# Side-chain choices for a nanobody against a Bacillales DUF1801 protein

The starting design is a nanobody (VHH) modelled against a largely helical face of a DUF1801 domain-containing protein from Bacillales.

Target sequence: MNQQVTDYIQNITNESQVEVCKRIRQLIHENIPNVEEQVKYKQAFYSILGKQVCVYFPAKDWINVTLFQAANLEAPAGFFEKSDHADRKTIKIRNGKEFDFDVLAGLFKKLGEAQ

Starting binder: EVQLVESGGGVVQPGGSLRLSCAASGFIFSFYGMHWVRQAPGKGPEWVSSISSLGKITLYADSVKGRFTISRDNSKNTLYLQMNSLRPEDTALYYCARTRSFDPAYARNLSLFRYSSQGTLVTVSS

Folding the sequences together gives this model.
Amino acid sequence: MNQQVTDYIQNITNESQVEVCKRIRQLIHENIPNVEEQVKYKQAFYSILGKQVCVYFPAKDWINVTLFQAANLEAPAGFFEKSDHADRKTIKIRNGKEFDFDVLAGLFKKLGEAQ
Amino acid sequence: EVQLVESGGGVVQPGGSLRLSCAASGFIFSFYGMHWVRQAPGKGPEWVSSISSLGKITLYADSVKGRFTISRDNSKNTLYLQMNSLRPEDTALYYCARTRSFDPAYARNLSLFRYSSQGTLVTVSS
Repeated sequence: MNQQVTDYIQNITNESQVEVCKRIRQLIHENIPNVEEQVKYKQAFYSILGKQVCVYFPAKDWINVTLFQAANLEAPAGFFEKSDHADRKTIKIRNGKEFDFDVLAGLFKKLGEAQ
Repeated sequence: EVQLVESGGGVVQPGGSLRLSCAASGFIFSFYGMHWVRQAPGKGPEWVSSISSLGKITLYADSVKGRFTISRDNSKNTLYLQMNSLRPEDTALYYCARTRSFDPAYARNLSLFRYSSQGTLVTVSS
């Protein structure tokens, strides 16, 4: 567990966003073996063997999650934001909106399996 | 502190029905998949049923399929098990459990669950 990431999450002013980020962090470690975490570029930054896998950060009204090496990932309609970038997928976890963390956990598991 | 409190058990005749409840507190209930596990006297724990965090996926052990229905009400932080057509072999202490992350392929893996220590007793006898 990286204290830098712990502090990053705990310094988020919106309490509901703190809980969302704690859940994302938990799901990453549970589903992506041997993942390395750090704070980089003002984001929670995750890599395996030097290759970027996932980042997340608090925006004003959502938590932004970007998955890398993601060209073959699939999710229900509307789960990913529109993107011209073939190999990355972006998810916005909007404040006050229902969100399916089971789908996100499955995406992390597939990223971990691809490594 | 995470708490799971089961209720609704009792003594019932074969063919009868019971509805179990599990009140959850100390965590954001809608973030987690939930499970029912039972333990008959003198036997090890047996997975019964699972439900995903938003209720979109339900899974059942073959021994209860068609007779039991798992559900949840995320607005009340409560998990349910409707048990119909009860049989003597359904006699057990029933526990609700929270998973770390929900995966339908591993929903039956008891090592991934967190249990209440109390449970609620269901006795099915003539």

Numbering runs sequentially along each chain, without an antibody scheme. The binder's CDR1 loop lies against target Glu19, Val20, Arg23, Gln26 and Phe101. CDR2 meets the target loop carrying Glu98 and Asp100, plus the adjoining helix at Asp102. CDR3 reaches target Arg23, Glu30, Asn31, Asp102 and Lys109.

Every structure and outcome here is computed, and none comes from a binding measurement. Each candidate is built on and compared with the incumbent, the best design so far, and its edits carry forward only if it takes that place.

## 1. S53K

Binder Ser53 hydrogen-bonds to target Asp102 through both backbone and side chain. With lysine here, predicted binding is sharply reduced, and the binder cannot be placed reliably. A positive charge might seem to suit an aspartate, but the close hydrogen bonding probably leaves room only for a short side chain.

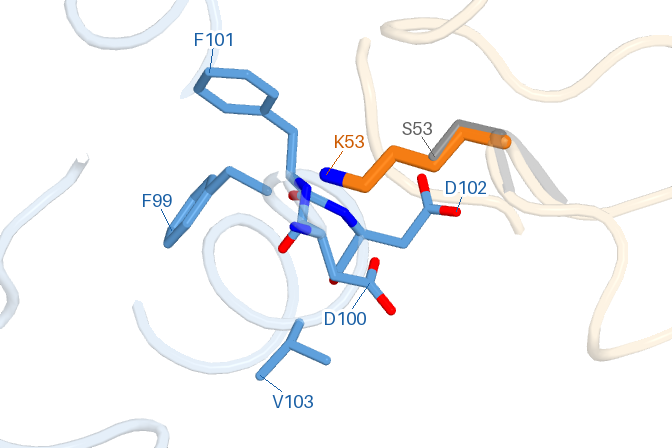
S53K laid onto the earlier pose near target Asp100, Phe101 and Asp102, with the old side chain gray, the new one orange and target residues blue. These views use one predicted model apiece and draw its polar contacts as dashes; the text goes by what most predictions agree on, which may be fewer bonds.

## 2. Y32A+R100H+Y106D

Binder Tyr32 rests on target Arg23 and hydrogen-bonds to Gln26. Binder Arg100 makes a backbone hydrogen bond to Arg23 and a salt bridge with target Glu30, while binder Tyr106 grazes target Lys109.

Predicted binding is greatly reduced, and no dependable pose emerges. Losing the Tyr32 ring is a plausible cause, but the three edits cannot be separated.

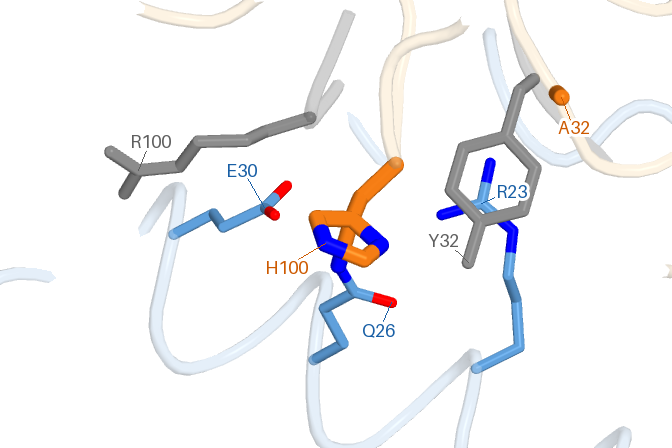
R100H and Y32A beside target Arg23, Gln26 and Glu30.

## 3. R100I+S101Y+N109D

Binder Arg100 pairs with target Glu30, and binder Ser101 hydrogen-bonds to Glu30 and Asn31. Binder Asn109 has no lasting contact. Together, the edits leave predicted binding essentially unchanged.

Ile100 keeps the backbone bond to target Arg23 and leans on Gln26. Tyr101 covers target Leu27, Asn31 and Ala105, still hydrogen-bonding to Asn31. Binder Phe102 trades its packing against target Asp102 for a backbone hydrogen bond. Gains and losses may cancel.

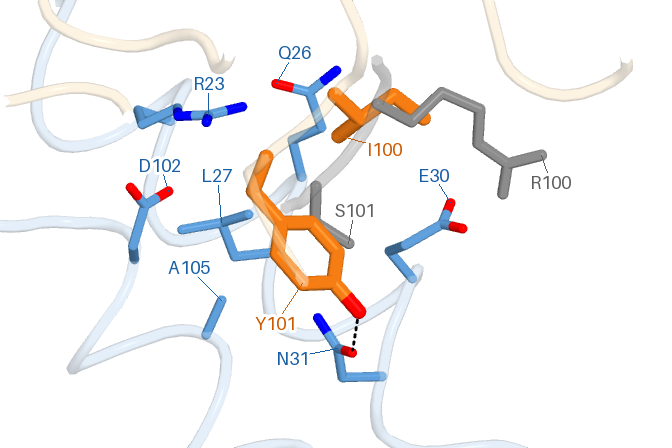
S101Y and R100I among target Gln26, Leu27, Glu30, Asn31 and Ala105.

## 4. K56R

Binder Lys56 forms a salt bridge with target Asp100. Arginine gives about the same predicted binding, so lysine stays. Arg56 bridges to both Glu98 and Asp100 on the target, but an extra ion pair on a loop may barely repay the cost of shedding water and fixing flexible side chains.

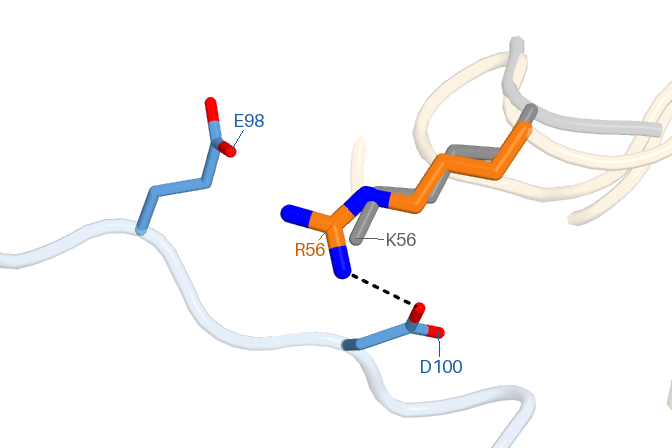
K56R with target Glu98 and Asp100.

## 5. L54H

Binder Leu54 lies against target Glu98 and Asp100. Histidine brings a large reduction in predicted binding and leaves the pose uncertain. Although this loop is acidic, leucine probably fits against its carbon atoms in a way that a flat, polar ring cannot.

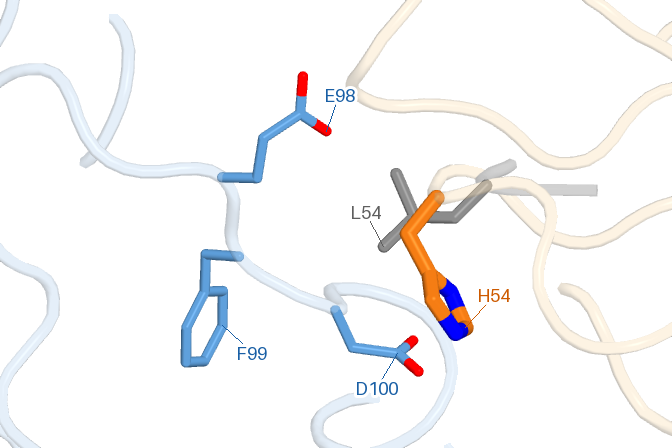
L54H at the target loop of Glu98, Phe99 and Asp100.

## 6. I28F+F31L+Y32V

In CDR1, Ile28 touches target Glu19, Phe31 nestles among target Val20, Arg23 and Phe101, and Tyr32 meets target Arg23 and Gln26. Predicted binding is strongly reduced for this candidate, which has no trustworthy placement. Removing both rings around Arg23 could be responsible, though added bulk at binder position 28 may contribute.

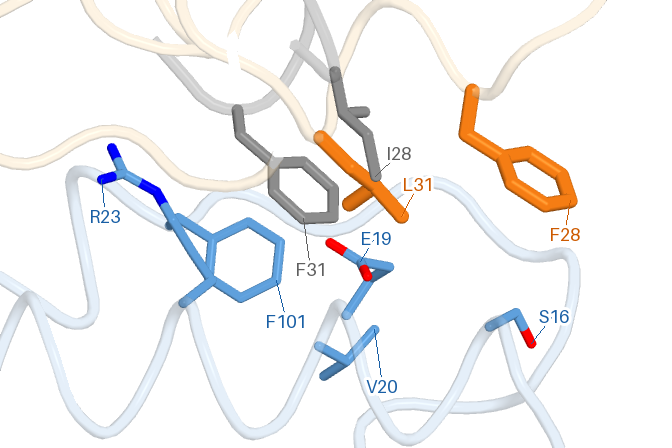
F31L and I28F near target Glu19, Val20, Arg23 and Phe101.

## 7. Y32R

This edit replaces the binder tyrosine that lies on target Arg23 and hydrogen-bonds to Gln26. Predicted binding is reduced. Arg32 preserves both contacts, but it brings a positive charge close to that of Arg23, and repulsion is the likely cost.

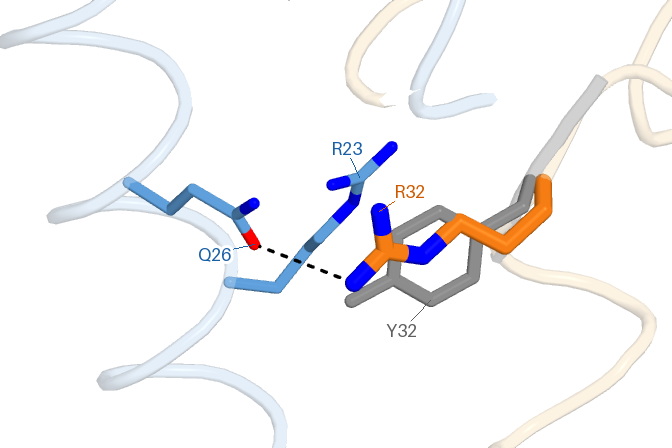
Y32R next to target Arg23 and Gln26.

## 8. S101T

Binder Ser101 shares hydrogen bonds with target Glu30 and Asn31. Threonine improves predicted binding, and this candidate becomes the incumbent. Thr101 retains only the Asn31 bond, so the contacts do not explain the gain. Its branched side chain might steady the loop in this particular background.

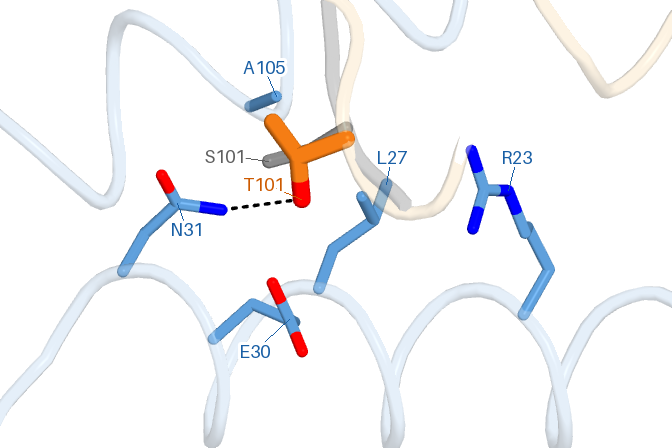
S101T surrounded by target Leu27, Glu30, Asn31 and Ala105.

## 9. F31W

In the incumbent, binder Phe31 contacts target Glu19, Val20, Arg23 and Phe101, with a backbone hydrogen bond to Arg23. Enlarging the ring reduces predicted binding.

Trp31 keeps those partners, but elsewhere binder Ile28 leaves Glu19, and binder Tyr32 and Thr101 lose their hydrogen bonds to target Gln26 and Asn31. The indole seems to fit only by shifting the rest of the interface.

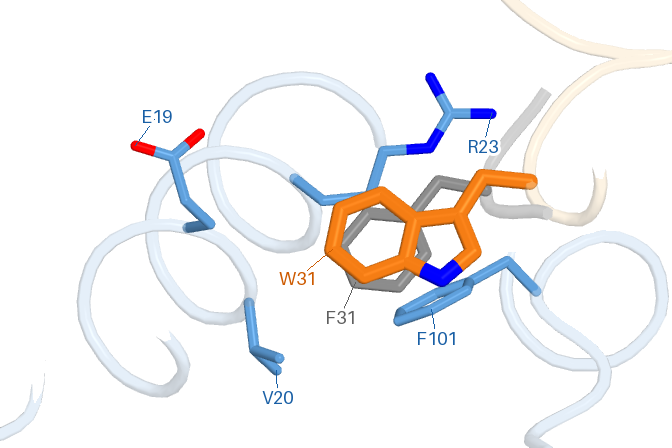
F31W among target Glu19, Val20, Arg23 and Phe101.

## 10. I28L

Binder Ile28 sits against target Glu19. Swapping it for its isomer reduces predicted binding. Leu28 touches the same residue, so the contacts offer no explanation, although branching nearer the backbone may help isoleucine shape CDR1.

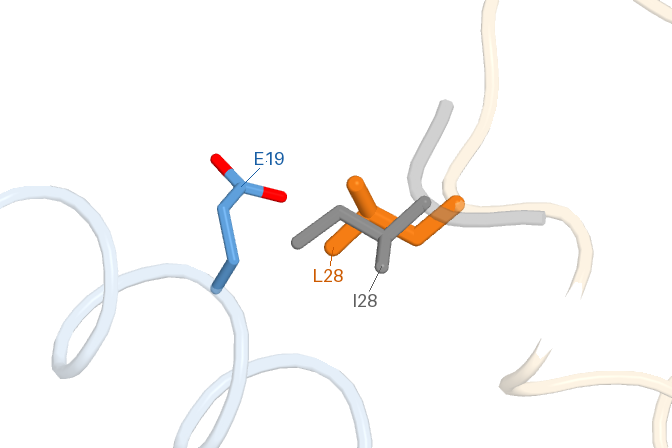
I28L beside target Glu19.

## 11. F31I

Here isoleucine replaces binder Phe31, the ring set among target Glu19, Val20, Arg23 and Phe101. The result is heavily reduced predicted binding, with no convincing pose. Taken with F31W, this suggests a site sized for a phenyl ring, which a shorter, branched side chain fills poorly.

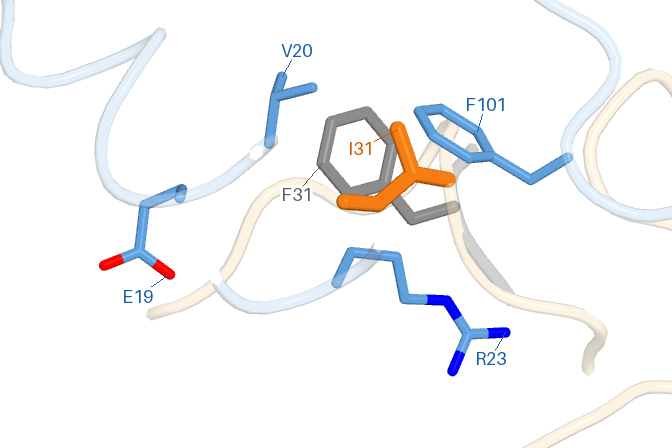
F31I with target Glu19, Val20, Arg23 and Phe101.

## 12. R100I

In the incumbent, binder Arg100 has its backbone bond to target Arg23 and lies against Glu30, without the salt bridge seen at the start. Predicted binding is greatly improved by isoleucine, making this the new incumbent.

Ile100 keeps the backbone bond and fits against both Gln26 and Glu30, about a turn apart on the target helix. A compact hydrophobic group probably suits the carbon stems of these polar residues better than a long, flexible, charged one.

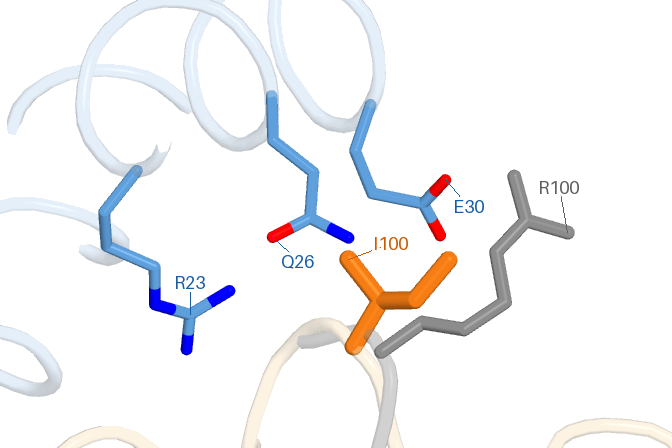
R100I facing target Arg23, Gln26 and Glu30.

## 13. I100S+T101Y+Y106G

Binder Ile100 covers target Gln26 and Glu30, binder Thr101 touches and hydrogen-bonds to Asn31, and binder Tyr106 brushes Lys109. This combination reduces predicted binding severely.

Ser100 hydrogen-bonds to target Arg23, Gln26 and Glu30, while Tyr101 makes the contacts it had in candidate 3. Binder Phe31 loses target Val20, and binder Tyr32 loses its Gln26 bond. Since Tyr101 is tolerated beside isoleucine in candidate 3, lost packing at position 100 is a reasonable suspect, though no edit is isolated.

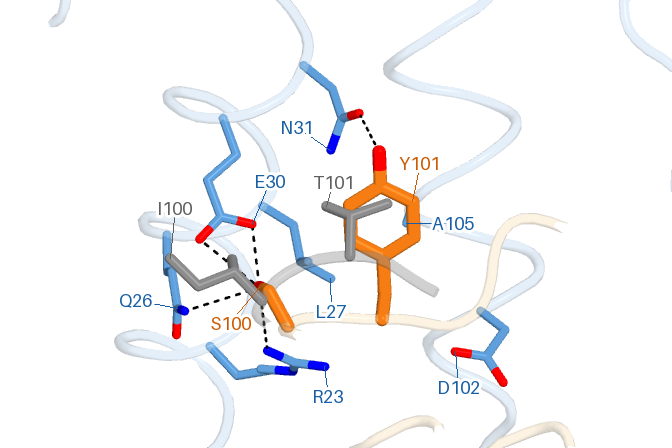
T101Y and I100S among target Arg23, Gln26, Leu27, Glu30 and Asn31.

## 14. T101S

Binder Thr101 rests against target Asn31 and hydrogen-bonds to it. On returning to serine, predicted binding is effectively unchanged, and the incumbent keeps threonine. Ser101 preserves the hydrogen bond. With Ile100 next door, the methyl group favored in candidate 8 apparently matters little.

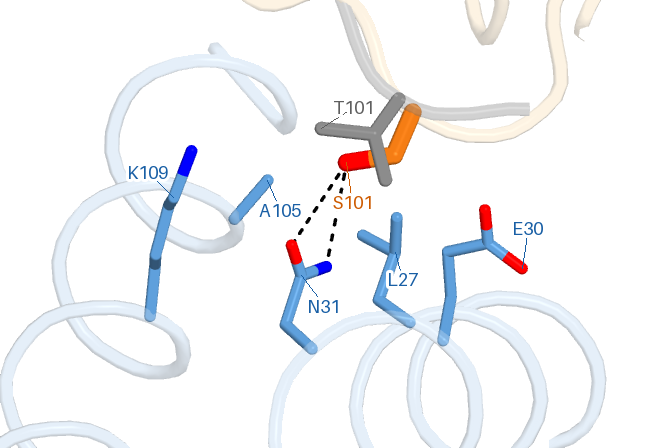
T101S near target Leu27, Glu30, Asn31 and Ala105.

## 15. Y106R

Binder Tyr106 makes only glancing contact with target Lys109. Predicted binding stays about level with arginine, so the incumbent stands. Arg106 puts a like charge near Lys109, but two flexible side chains may have room here to ease the repulsion.

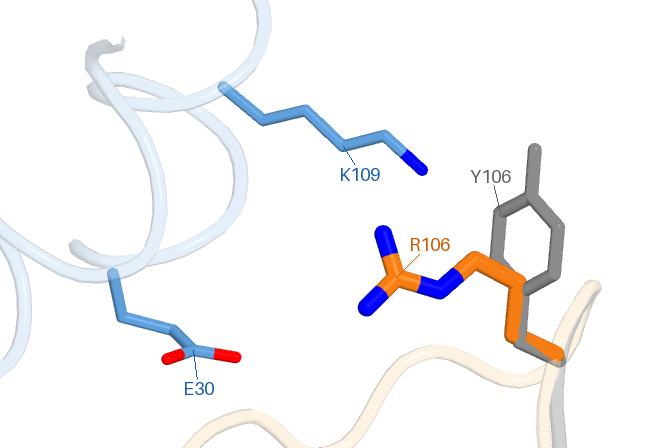
Y106R with target Glu30 and Lys109.

## 16. T101S+Y106R+R114D

Binder Thr101 engages target Asn31, binder Tyr106 skims target Lys109, and binder Arg114 has no persistent target contact. Predicted binding is improved, and all three edits enter the incumbent.

Ser101 keeps the Asn31 bond, Arg106 sits near Lys109, and Asp114 finds no regular partner on the target. The first two edits are neutral singly, which points to R114D or to the combination. The contacts do not account for it, though overall charge or loop conformation might.

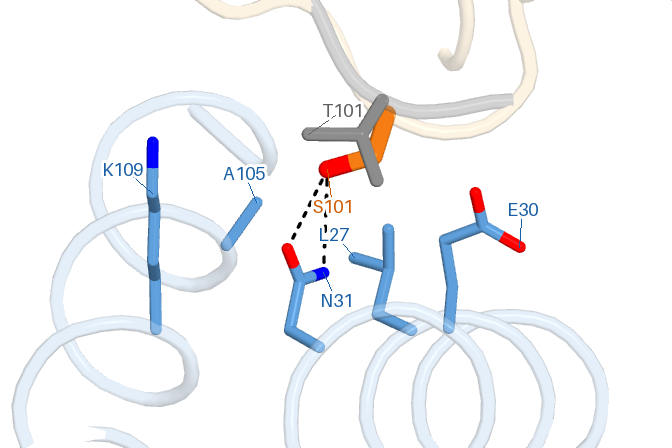
The T101S edit of this candidate, with target Leu27, Glu30, Asn31 and Lys109.

## 17. S101G

The hydroxyl of binder Ser101 hydrogen-bonds to target Asn31. Removing the side chain reduces predicted binding steeply. Gly101 has only a faint contact with target Leu27. Serine, threonine and tyrosine all supply the Asn31 bond, so its loss probably matters, perhaps along with a looser backbone.

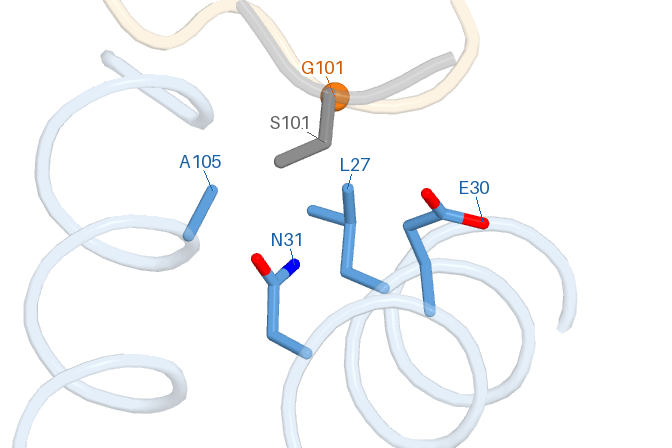
S101G beside target Leu27, Glu30, Asn31 and Ala105.

## 18. F31H+S52E+F102Q

Binder Phe31 sits among target Val20, Arg23 and Phe101. Binder Ser52 just reaches target Asp102, and binder Phe102 lies against that same aspartate. Predicted binding is reduced by a wide margin.

The binder adopts a different pose in which none of the new residues holds a target contact. Losing two phenyl rings and placing an acid near Asp102 could each contribute.

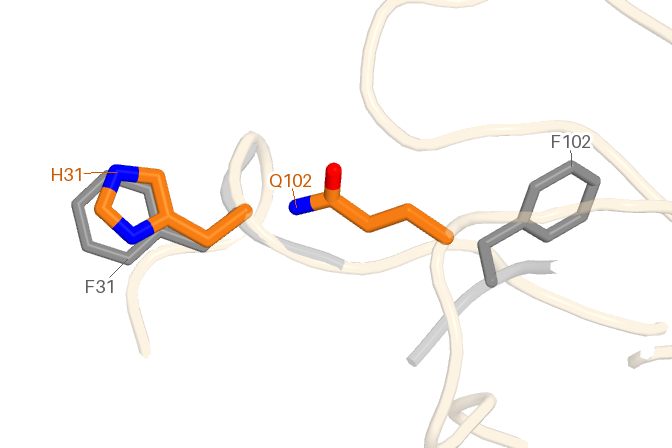
F31H and F102Q with the old binder laid onto the new pose, where no target residue is near enough to draw.

## The best design and what this target wants

Candidate 16 is the best overall, with a confidently modelled interface and greatly improved predicted binding over the start. Its net edits are R100I+Y106R+R114D, since position 101 has returned to serine.

Final binder: EVQLVESGGGVVQPGGSLRLSCAASGFIFSFYGMHWVRQAPGKGPEWVSSISSLGKITLYADSVKGRFTISRDNSKNTLYLQMNSLRPEDTALYYCARTISFDPARARNLSLFDYSSQGTLVTVSS

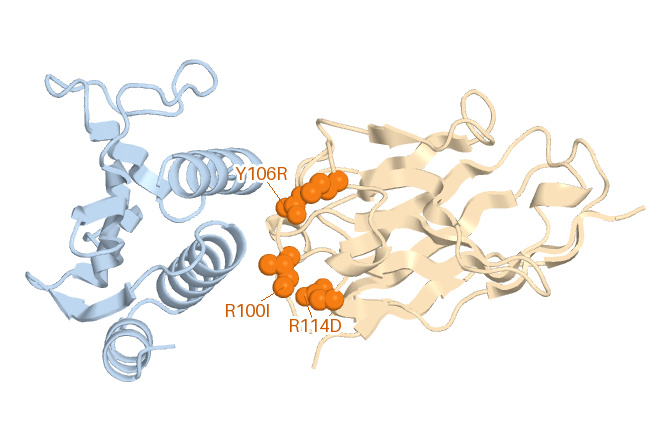
The whole final complex, with the target pale blue, the binder pale orange and side chains that differ from the start as orange spheres.

Although this target face is rich in charged residues, the predictions favor closely fitted packing backed by specific hydrogen bonds. In the binder's CDR1, that means Ile28 against target Glu19, a phenyl ring at 31 among target Val20, Arg23 and Phe101, and a neutral tyrosine at 32 across target Arg23 and Gln26. In CDR2, they favor small Ser53 at target Asp102 and aliphatic Leu54 on the acidic loop, with either lysine or arginine at 56.

In CDR3, they favor isoleucine at 100 over target Gln26 and Glu30, and serine or threonine at 101 for target Asn31. Binder Phe102 on target Asp102 and the salt bridge from binder Asp103 to target Lys109 remain, though neither is tested alone. Binder Arg106 and Asp114 are favored only as part of a combination.

The predictions argue against lysine at binder position 53, histidine at 54, leucine at 28, a larger ring or an aliphatic residue at 31, positive charge at 32 and glycine at 101. Extra polar contacts alone do not reliably raise predicted binding, so preserve the fit first.